# Minibinder mutations against an Rrf2 family transcriptional regulator

Target, an Rrf2 family transcriptional regulator: MQITARVDYAVRALAELASTDGRAASRAELAENQDIPAKFLETILADLKRAGVVRSQRGAHGGYTLAARPEDVSIADVIRAVEGPLTSVRGSAPEDMEYAGSAAQLRDVWVAVRAGIRQVLESTTLQHLIDGRLPDGVQRLLEDSEAWRRR

Starting binder: ESPWTPEDVREMARFIIRYPREQGNDELARRLLEASGGDLRVFFRLARIAYRELDPDIAQFAEAAYEALQ

Predicted starting complex, target first:
């Protein structure tokens, strides 16, 4: 699974909003703080607003706020908001794959891989990011030195 | 939906060079710079092609920046 620039920047912008303690942050502030290209951020914020993840307000104090508490917004929620439903991932859906013979269990392996990825993404919230304290299951993965090795 | 300014175009060009370097792909950034020869129109056309499969959003922004230069 590859993290796109769009997902990466969406999470960064939302982490900034989660840190403002409810104060509206302008698009320019978000772009500057996370070094996000203005045009890129423009489309990201539009999608997050359409999905109900952020609200916008007009005027001299205008900008964006989270539409929910940071502890209620997972990384998976952000991905769905800017990439659409996770069920239409590129390539075939693993549960629909058919394998035969000595490869008969391979579908179940791919389903388990997707489930593991989703568990990390669903359990990790914006609150975890800004606190710097990840869920215990995620922490255990990071304590394995193999997680850090490039192969 | 705001119109592209000349600064938006320049910012996008800098991003397209910086981003692959941040991802550990210095070769892509080098090839885009060399092949474009300093011509932004060529640069964005090459970037669109290079990113079509790598990151379609970046490819789309390269196309939009190219159109803004017309």
């Amino acid at each position: 699974m590859q993290i796109t620039a769009r997902v990466d920047y969406a999470v960064r912008a939302l982490a900034e909003l989660a840190s403002t303690d409810g104060r509206a942050a302008s698009r320019a502030e978000l772009a500057e703080n996370q070094d996000i290209p203005a045009k890129f951020l423009e489309t990201i914020l539009a999608d997050l607003k359409r999905a109900g993840v952020v609200r916008s307000q007009r005027g001299a104090h205008g900008g964006y706020t989270l539409a929910a508490r940071p502890e209620d917004v997972s990384i998976a929620d952000v991905i769905r908001a800017v990439e659409g439903p996770l069920t239409s991932v590129r390539g075939s859906a693993p549960e629909d794959m058919e394998y035969a013979g000595s490869a008969a269990q391979l579908r179940d392996v791919w389903v388990a891989v997707r489930a593991g990825i989703r568990q990390v993404l669903e359990s990790t919230t914006l609150q975890h990011l800004i606190d710097g304290r990840l869920p215990d299951g995620v922490q255990r993965l990071l304590e394995d030195s193999e997680a850090w090795r490039r192969r | 939906e705001s119109p592209w300014t000349p600064e938006d175009v320049r910012e996008m060009a800098r991003f397209i060079i910086r981003y692959p370097r941040e991802q550990g792909n210095d070769e892509l950034a080098r090839r885009l710079l060399e092949a474009s020869g300093g011509d932004l129109r060529v640069f964005f056309r090459l970037a669109r092609i290079a990113y079509r499969e790598l990151d379609p959003d970046i490819a789309q922004f390269a196309e939009a920046a190219y159109e803004a230069l017309q």

All structures and binding changes here are computed, not measured in the lab.

## Helix 4, helix 1 and the N-terminal loop

In round 1, introducing Pro56→Ile/Ile58→Val into the binder is predicted to impair binding, so the starting design remains the incumbent. In its helix 4, Ile58 rests against target Ala5, while Pro56 has no stable contact. The variant cannot be placed reliably on the target. A shorter side chain at 58 or a less constrained helix start at 56 could be responsible.

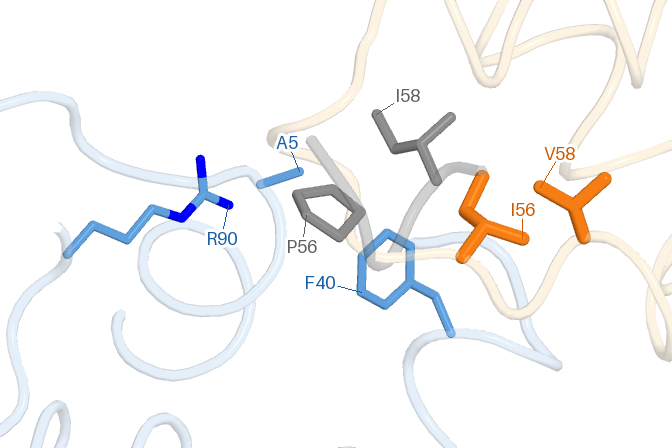
Pro56→Ile/Ile58→Val laid onto the incumbent's pose, with old side chains in gray, new ones in orange, and target Ala5, Phe40 and Arg90 in blue. The close-ups each come from a single predicted structure, whose polar contacts are dashed; the text goes by what most predictions agree on, which may be fewer bonds.

Round 2 makes the change Trp4→Phe/Phe61→Glu, and the predicted hold on the target is looser. Binder Trp4, in the N-terminal loop, lies against target Lys39, and binder Phe61, in helix 4, covers target Lys39, Phe40 and Thr43. The variant's pose is uncertain. A carboxylate may suit the neighbourhood of an aromatic ring poorly, but the two mutations cannot be separated here.

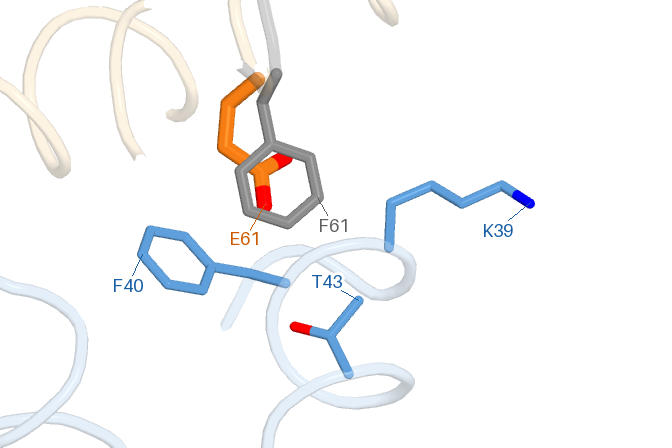
Phe61→Glu laid onto the incumbent's pose, with target Lys39, Phe40 and Thr43.

The round 3 variant, Trp4→Phe/Phe15→Met, is modelled as a far worse binder than the incumbent. Binder Phe15 extends from helix 1 onto target Tyr9, Pro37 and Phe40, a cluster of rings well matched to a flat, nonpolar side chain. Flexible methionine may fit there less well, although the loop changes too and no dependable pose emerges.

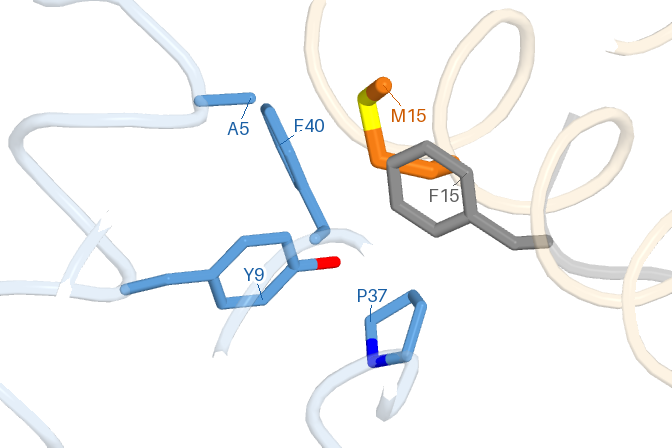
Phe15→Met with target Ala5, Tyr9, Pro37 and Phe40.

Under Asp8→Glu/Tyr19→Leu in round 4, interaction with the target is expected to be disfavoured. In the incumbent's helix 1, Asp8 sits against target Lys39, while Tyr19 leans on target Ala5 and hydrogen bonds to its backbone. Leucine has no hydroxyl for that bond, and glutamate lengthens the acidic side chain. With the variant's placement unresolved, either could matter.

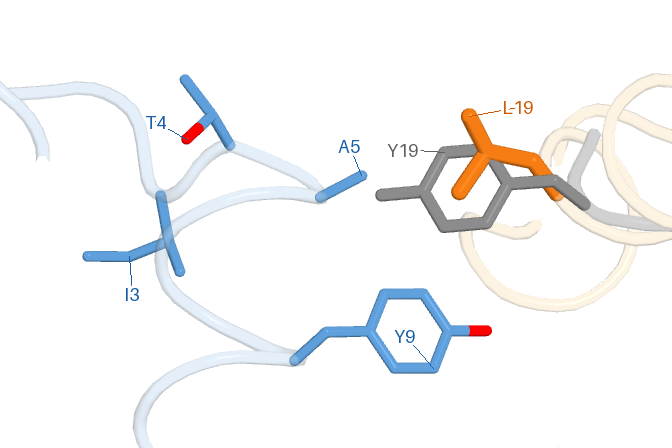
Tyr19→Leu with target Ile3, Thr4, Ala5 and Tyr9.

Introduced in round 5, Glu1→Gln/Arg18→Trp has essentially no predicted effect on binding, and the incumbent stays. Binder Glu1 grazes target Glu42, and glutamine only brushes target Glu42 and Thr43. In helix 1, binder Arg18 forms a salt bridge with target Asp35, whereas tryptophan finds no lasting partner. The bridge therefore looks dispensable, unless the mutations offset each other.

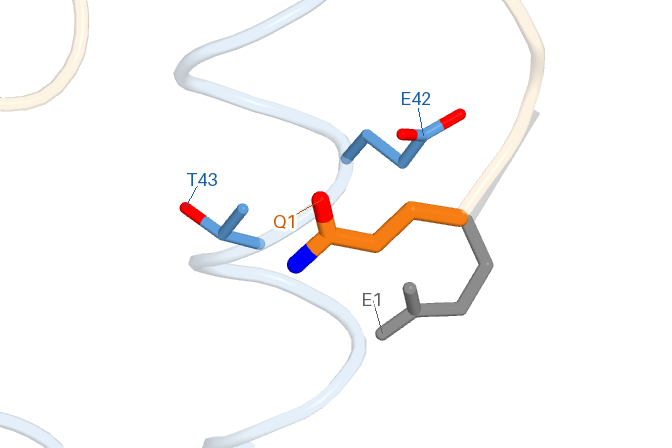
Glu1→Gln with target Glu42 and Thr43.

The change in round 6 is Trp4→Phe/Pro20→Ala, and the computed hold is looser. Binder Pro20, in helix 1, makes no regular contact, while Trp4 offers target Lys39 a broad ring face. Shrinking that ring is a plausible cause, but there is no trustworthy pose to confirm it.

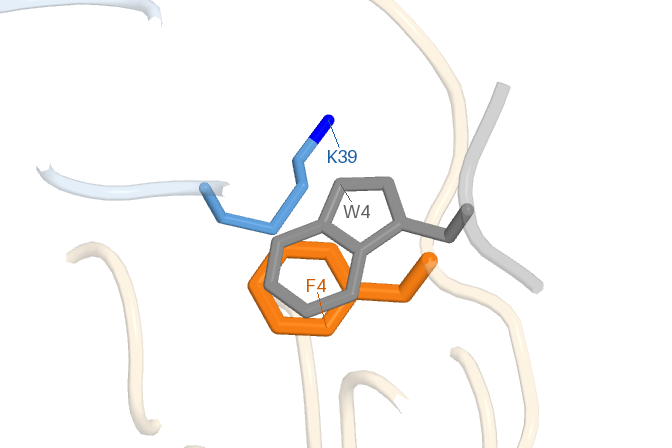
Trp4→Phe with target Lys39.

Round 7's Pro3→Leu/Trp4→Phe variant is predicted to be a worse binder than the incumbent. Binder Pro3 only skims target Lys39, but it may stiffen the loop that presents Trp4 to the same lysine. The variant has no well-defined placement, so both loop shape and ring size remain possible causes.

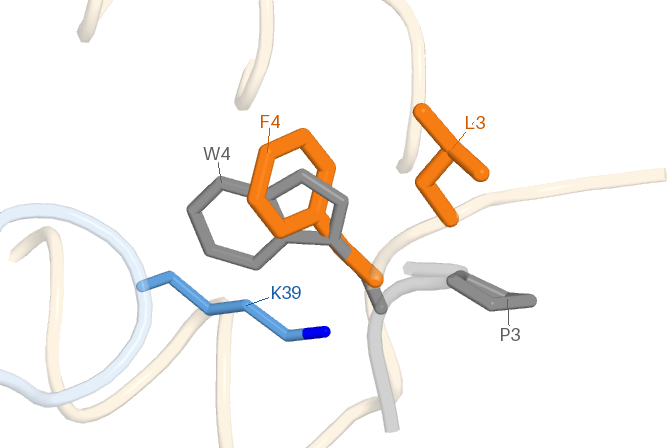
Pro3→Leu/Trp4→Phe with target Lys39.

With Glu1→Asp/Phe61→Met in round 8, interaction is expected to be favoured, and this variant becomes the incumbent. Where binder Phe61 spans target Lys39, Phe40 and Thr43, Met61 settles on target Phe40 alone. Binder Asp1 replaces a glancing contact with a negative charge close to target Glu42, which is no obvious help. Methionine may adapt better to the target's ring, though this round isolates neither mutation.

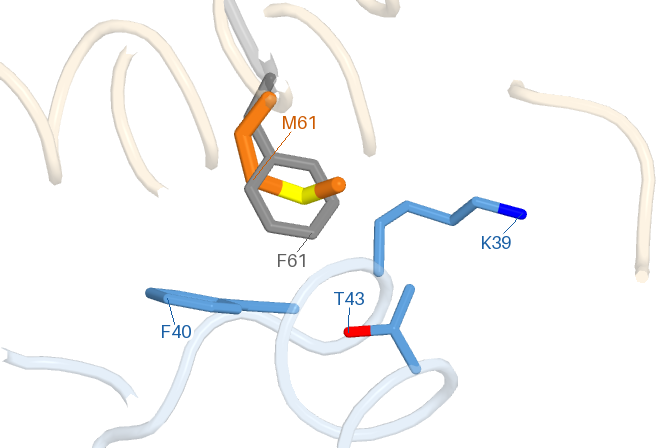
Phe61→Met with target Lys39, Phe40 and Thr43.

## The aromatic patch and its flanking loops

In round 9, Phe15→Ala is predicted to impair binding severely. A methyl group cannot span target Tyr9, Pro37 and Phe40 as the binder's phenyl ring does, and the variant finds no reliable pose. This single mutation shows that Phe15 matters in its own right, probably by covering that nonpolar surface.

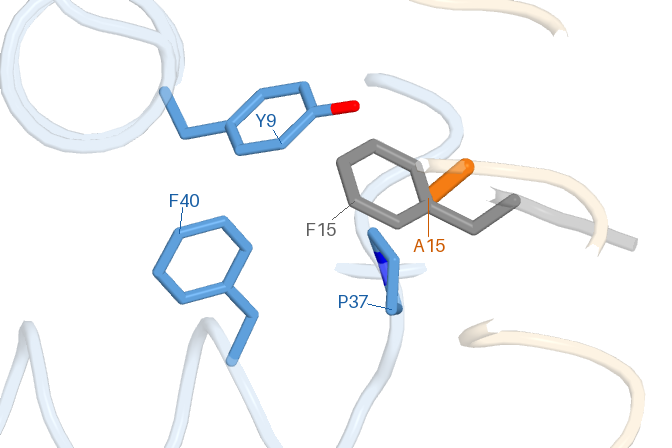
Phe15→Ala with target Tyr9, Pro37 and Phe40.

Round 10 tries Phe15→His, and the modelled hold is much looser. Histidine offers the same target patch a flat ring, but a smaller and more polar one. Its contacts cannot be assigned with confidence, yet the result suggests that aromaticity alone is not enough.

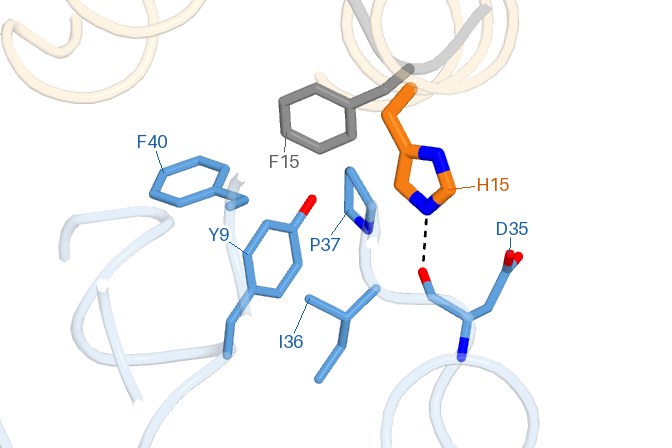
Phe15→His with target Tyr9, Asp35, Ile36, Pro37 and Phe40.

The Leu54→Phe/Pro56→Ala variant of round 11 is computed to be a far worse binder than the incumbent. Binder Leu54, in the loop before helix 4, only brushes target Gln2, and binder Pro56 has no consistent partner. These contacts do not explain so large a loss, and the variant's pose is undetermined. The mutations may distort the turn into helix 4.

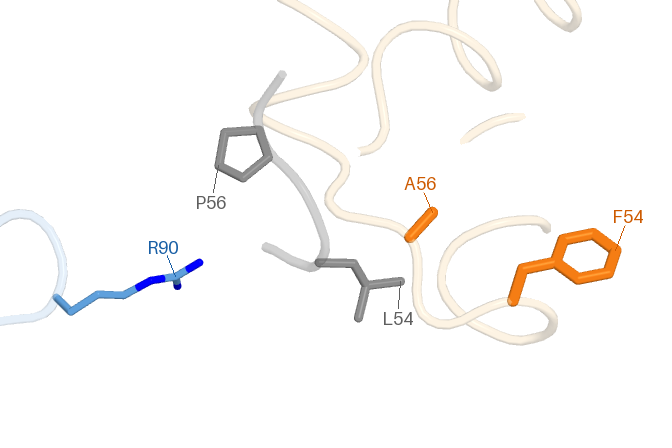
Leu54→Phe/Pro56→Ala laid onto the incumbent's pose, with target Arg90.

Round 12 applies Pro3→Leu/Trp4→Phe to the current incumbent, and interaction is predicted to be disfavoured. Binder Leu3 gains a backbone hydrogen bond to target Lys39, Phe4 still lies against that lysine, and Asp1 no longer crowds target Glu42. However, binder Ser2 loses its backbone hydrogen bond to target Glu42, and Met61 comes off target Phe40. The altered loop seems to unsettle contacts beyond itself.

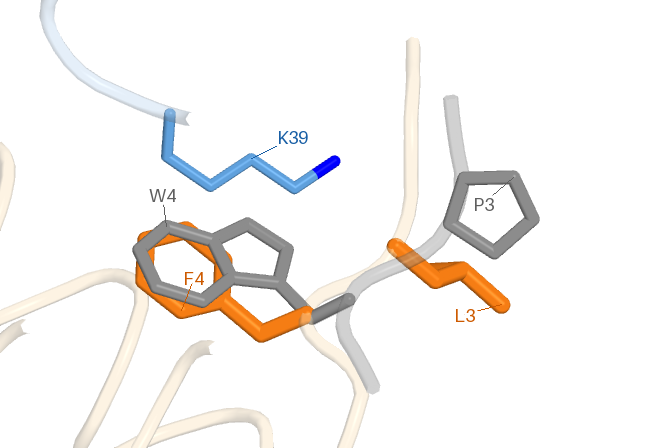
Pro3→Leu/Trp4→Phe beside target Lys39.

When introduced in round 13, Phe15→Ile/Tyr19→Asn greatly impairs predicted binding. Helix 1 gives up both the ring on target Tyr9, Pro37 and Phe40 and the ring at target Ala5, and no credible pose remains. Branched isoleucine and short, polar asparagine probably cover this surface poorly, though their shares of the loss are unknown.

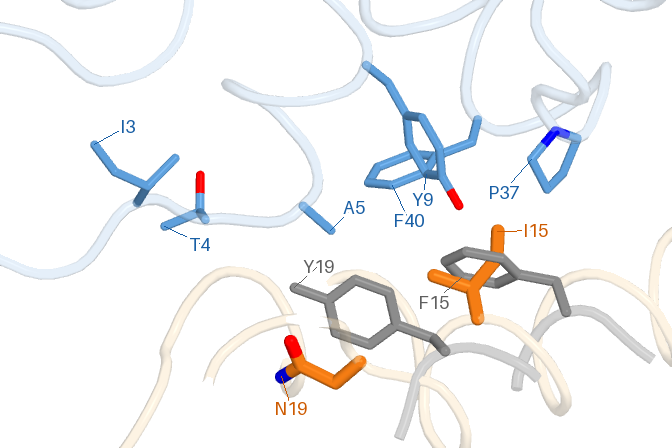
Phe15→Ile/Tyr19→Asn with target Ile3, Thr4, Ala5, Tyr9, Pro37 and Phe40.

## Around target Arg6 and Lys39

The change in round 14 is Asp57→Ile, which loosens the predicted hold. Binder Asp57, in helix 4, sits against target Arg6 and Phe40, with its charge near the equally negative target Glu83. Isoleucine keeps the packing and removes the charge, but binder Ser2 loses its backbone hydrogen bond to target Glu42. A bulky, branched side chain here may shift how the binder sits.

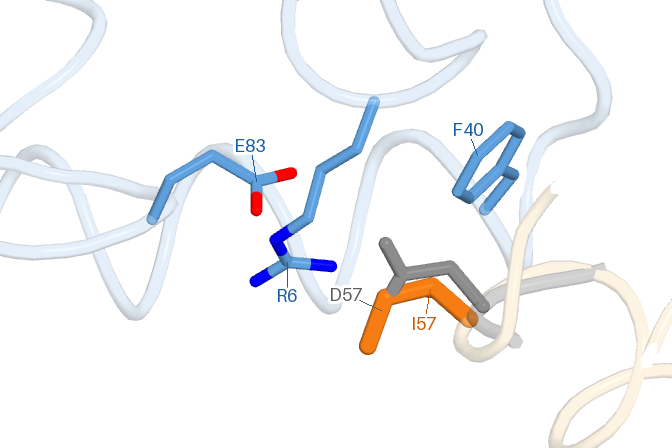
Asp57→Ile with target Arg6, Phe40 and Glu83.

In round 15, the variant with Trp4→Phe alone is modelled as a worse binder than the incumbent. Phenylalanine still meets target Lys39, and binder Asp55 and Ile58 even gain contact with target Thr4 and Phe40, respectively. The contacts therefore do not account for the loss. Tryptophan's larger, more electron-rich ring may simply be the better partner for lysine's long chain and positive charge.

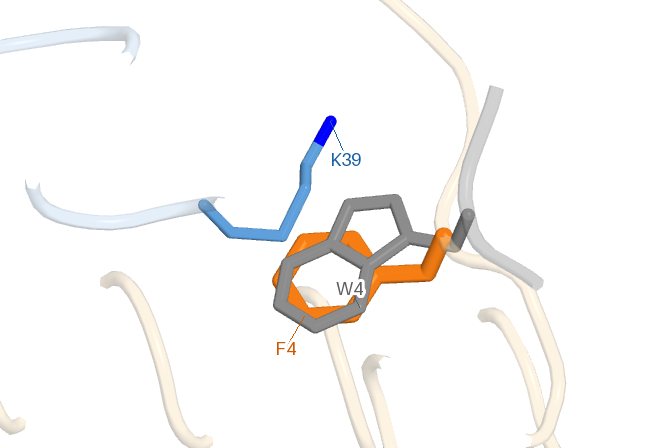
Trp4→Phe beside target Lys39.

Under round 16's Ala35→Gly/Gln60→Glu, interaction is expected to be favoured, and both mutations join the incumbent. Neither binder position, 35 in helix 2 or 60 in helix 4, touches the target consistently before or after. Direct contacts leave the gain unexplained, and neither mutation can be credited alone.

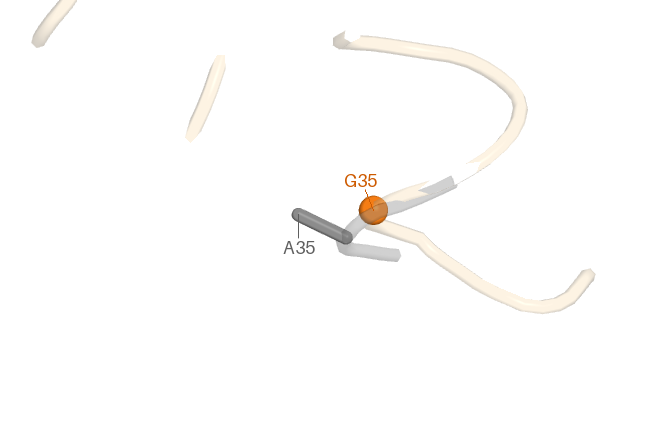
Ala35→Gly, with no target residue close enough to draw.

Introducing Asp57→Ser in round 17 greatly improves predicted binding, and the mutation is carried forward. Serine stays against target Arg6 and Phe40, hydrogen bonds to the arginine's backbone and removes the negative charge near target Glu83. Elsewhere, binder Asp55 and Met61 gain contact with target Thr4 and Lys39, respectively, while binder Arg18 loses a hydrogen bond to the backbone of target Asp35. Isoleucine also removes the charge yet fares worse than aspartate, so serine's small size and hydroxyl are probably important.

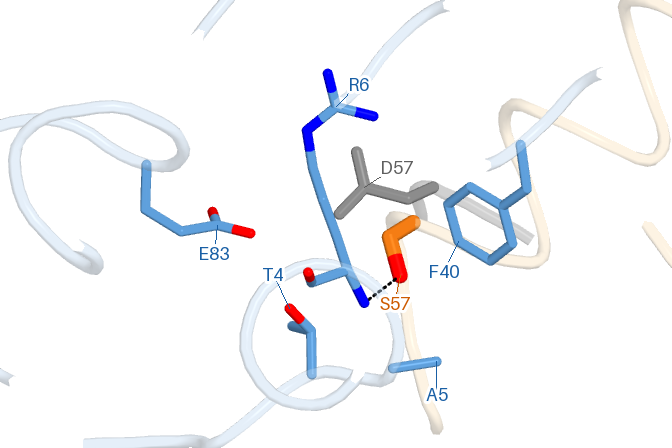
Asp57→Ser with target Thr4, Ala5, Arg6, Phe40 and Glu83.

## The rim of the interface

Round 18 makes the reversion Asp1→Glu, and the computed hold is neither appreciably tighter nor looser, so Asp1 stays. Instead of placing a like charge close to target Glu42, glutamate just grazes target Glu42 and Thr43. A salt bridge also appears between binder Glu60 and target Arg6, without net benefit. This tolerance at position 1 points to Met61 as the source of the gain in round 8, although the background has since changed.

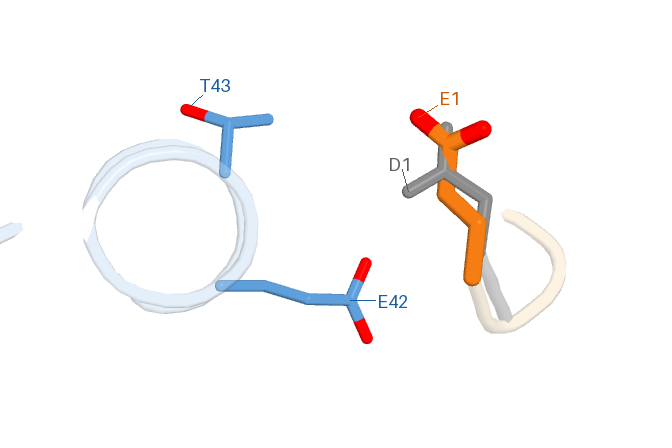
Asp1→Glu with target Glu42 and Thr43.

The Pro20→Ala variant in round 19 is predicted to be about as good a binder as the incumbent, which is kept. Neither side chain engages the target steadily. Binder Arg18 regains its hydrogen bond to the backbone of target Asp35, apparently to little effect. The result suggests that the loss in round 6 comes mainly from Trp4→Phe.

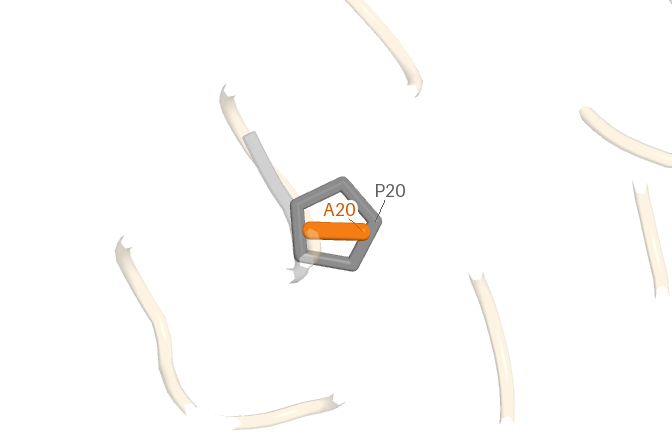
Pro20→Ala, with no target residue near enough to show.

## The whole interface

The best design is the round 17 variant, which carries Glu1→Asp/Ala35→Gly/Asp57→Ser/Gln60→Glu/Phe61→Met. Its interface is modelled with confidence, and it is predicted to bind far better than the starting design.

Final binder: DSPWTPEDVREMARFIIRYPREQGNDELARRLLEGSGGDLRVFFRLARIAYRELDPSIAEMAEAAYEALQ

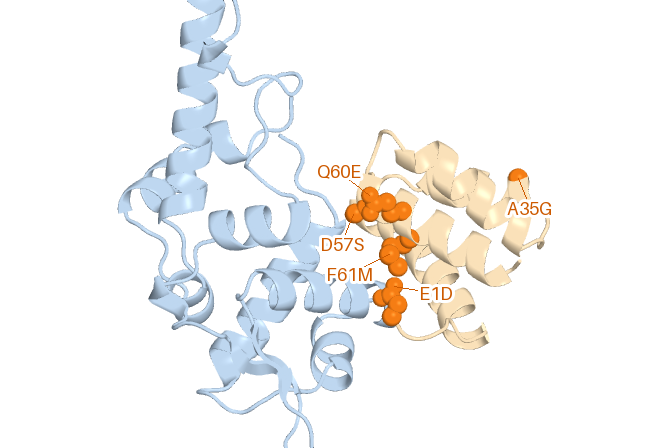
The whole final complex, with the target in pale blue, the binder in pale orange and side chains that differ from the start as orange spheres.

The predictions favour a binder that covers target Tyr9, Pro37 and Phe40 with phenylalanine at position 15 and meets target Lys39 with tryptophan at position 4. In helix 4, they favour a small hydrogen-bonding serine at 57, by the backbone of target Arg6, and probably a flexible, nonpolar methionine at 61, on target Phe40. Gly35 and Glu60 help as a pair, for reasons that remain unclear.

Around this core, binder Tyr19 and Ile58 rest on target Ala5, and binder Ser2, Glu11, Leu54 and Asp55 supply hydrogen bonds, though none of these is tested alone. Binder positions 1, 18 and 20 appear more tolerant.

The predictions argue against replacing Phe15, shrinking the ring at position 4, or giving position 57 an acidic or bulky branched side chain. They also suggest caution around binder Leu54, Pro56 and Ile58, where paired mutations weaken modelled binding despite modest direct contact.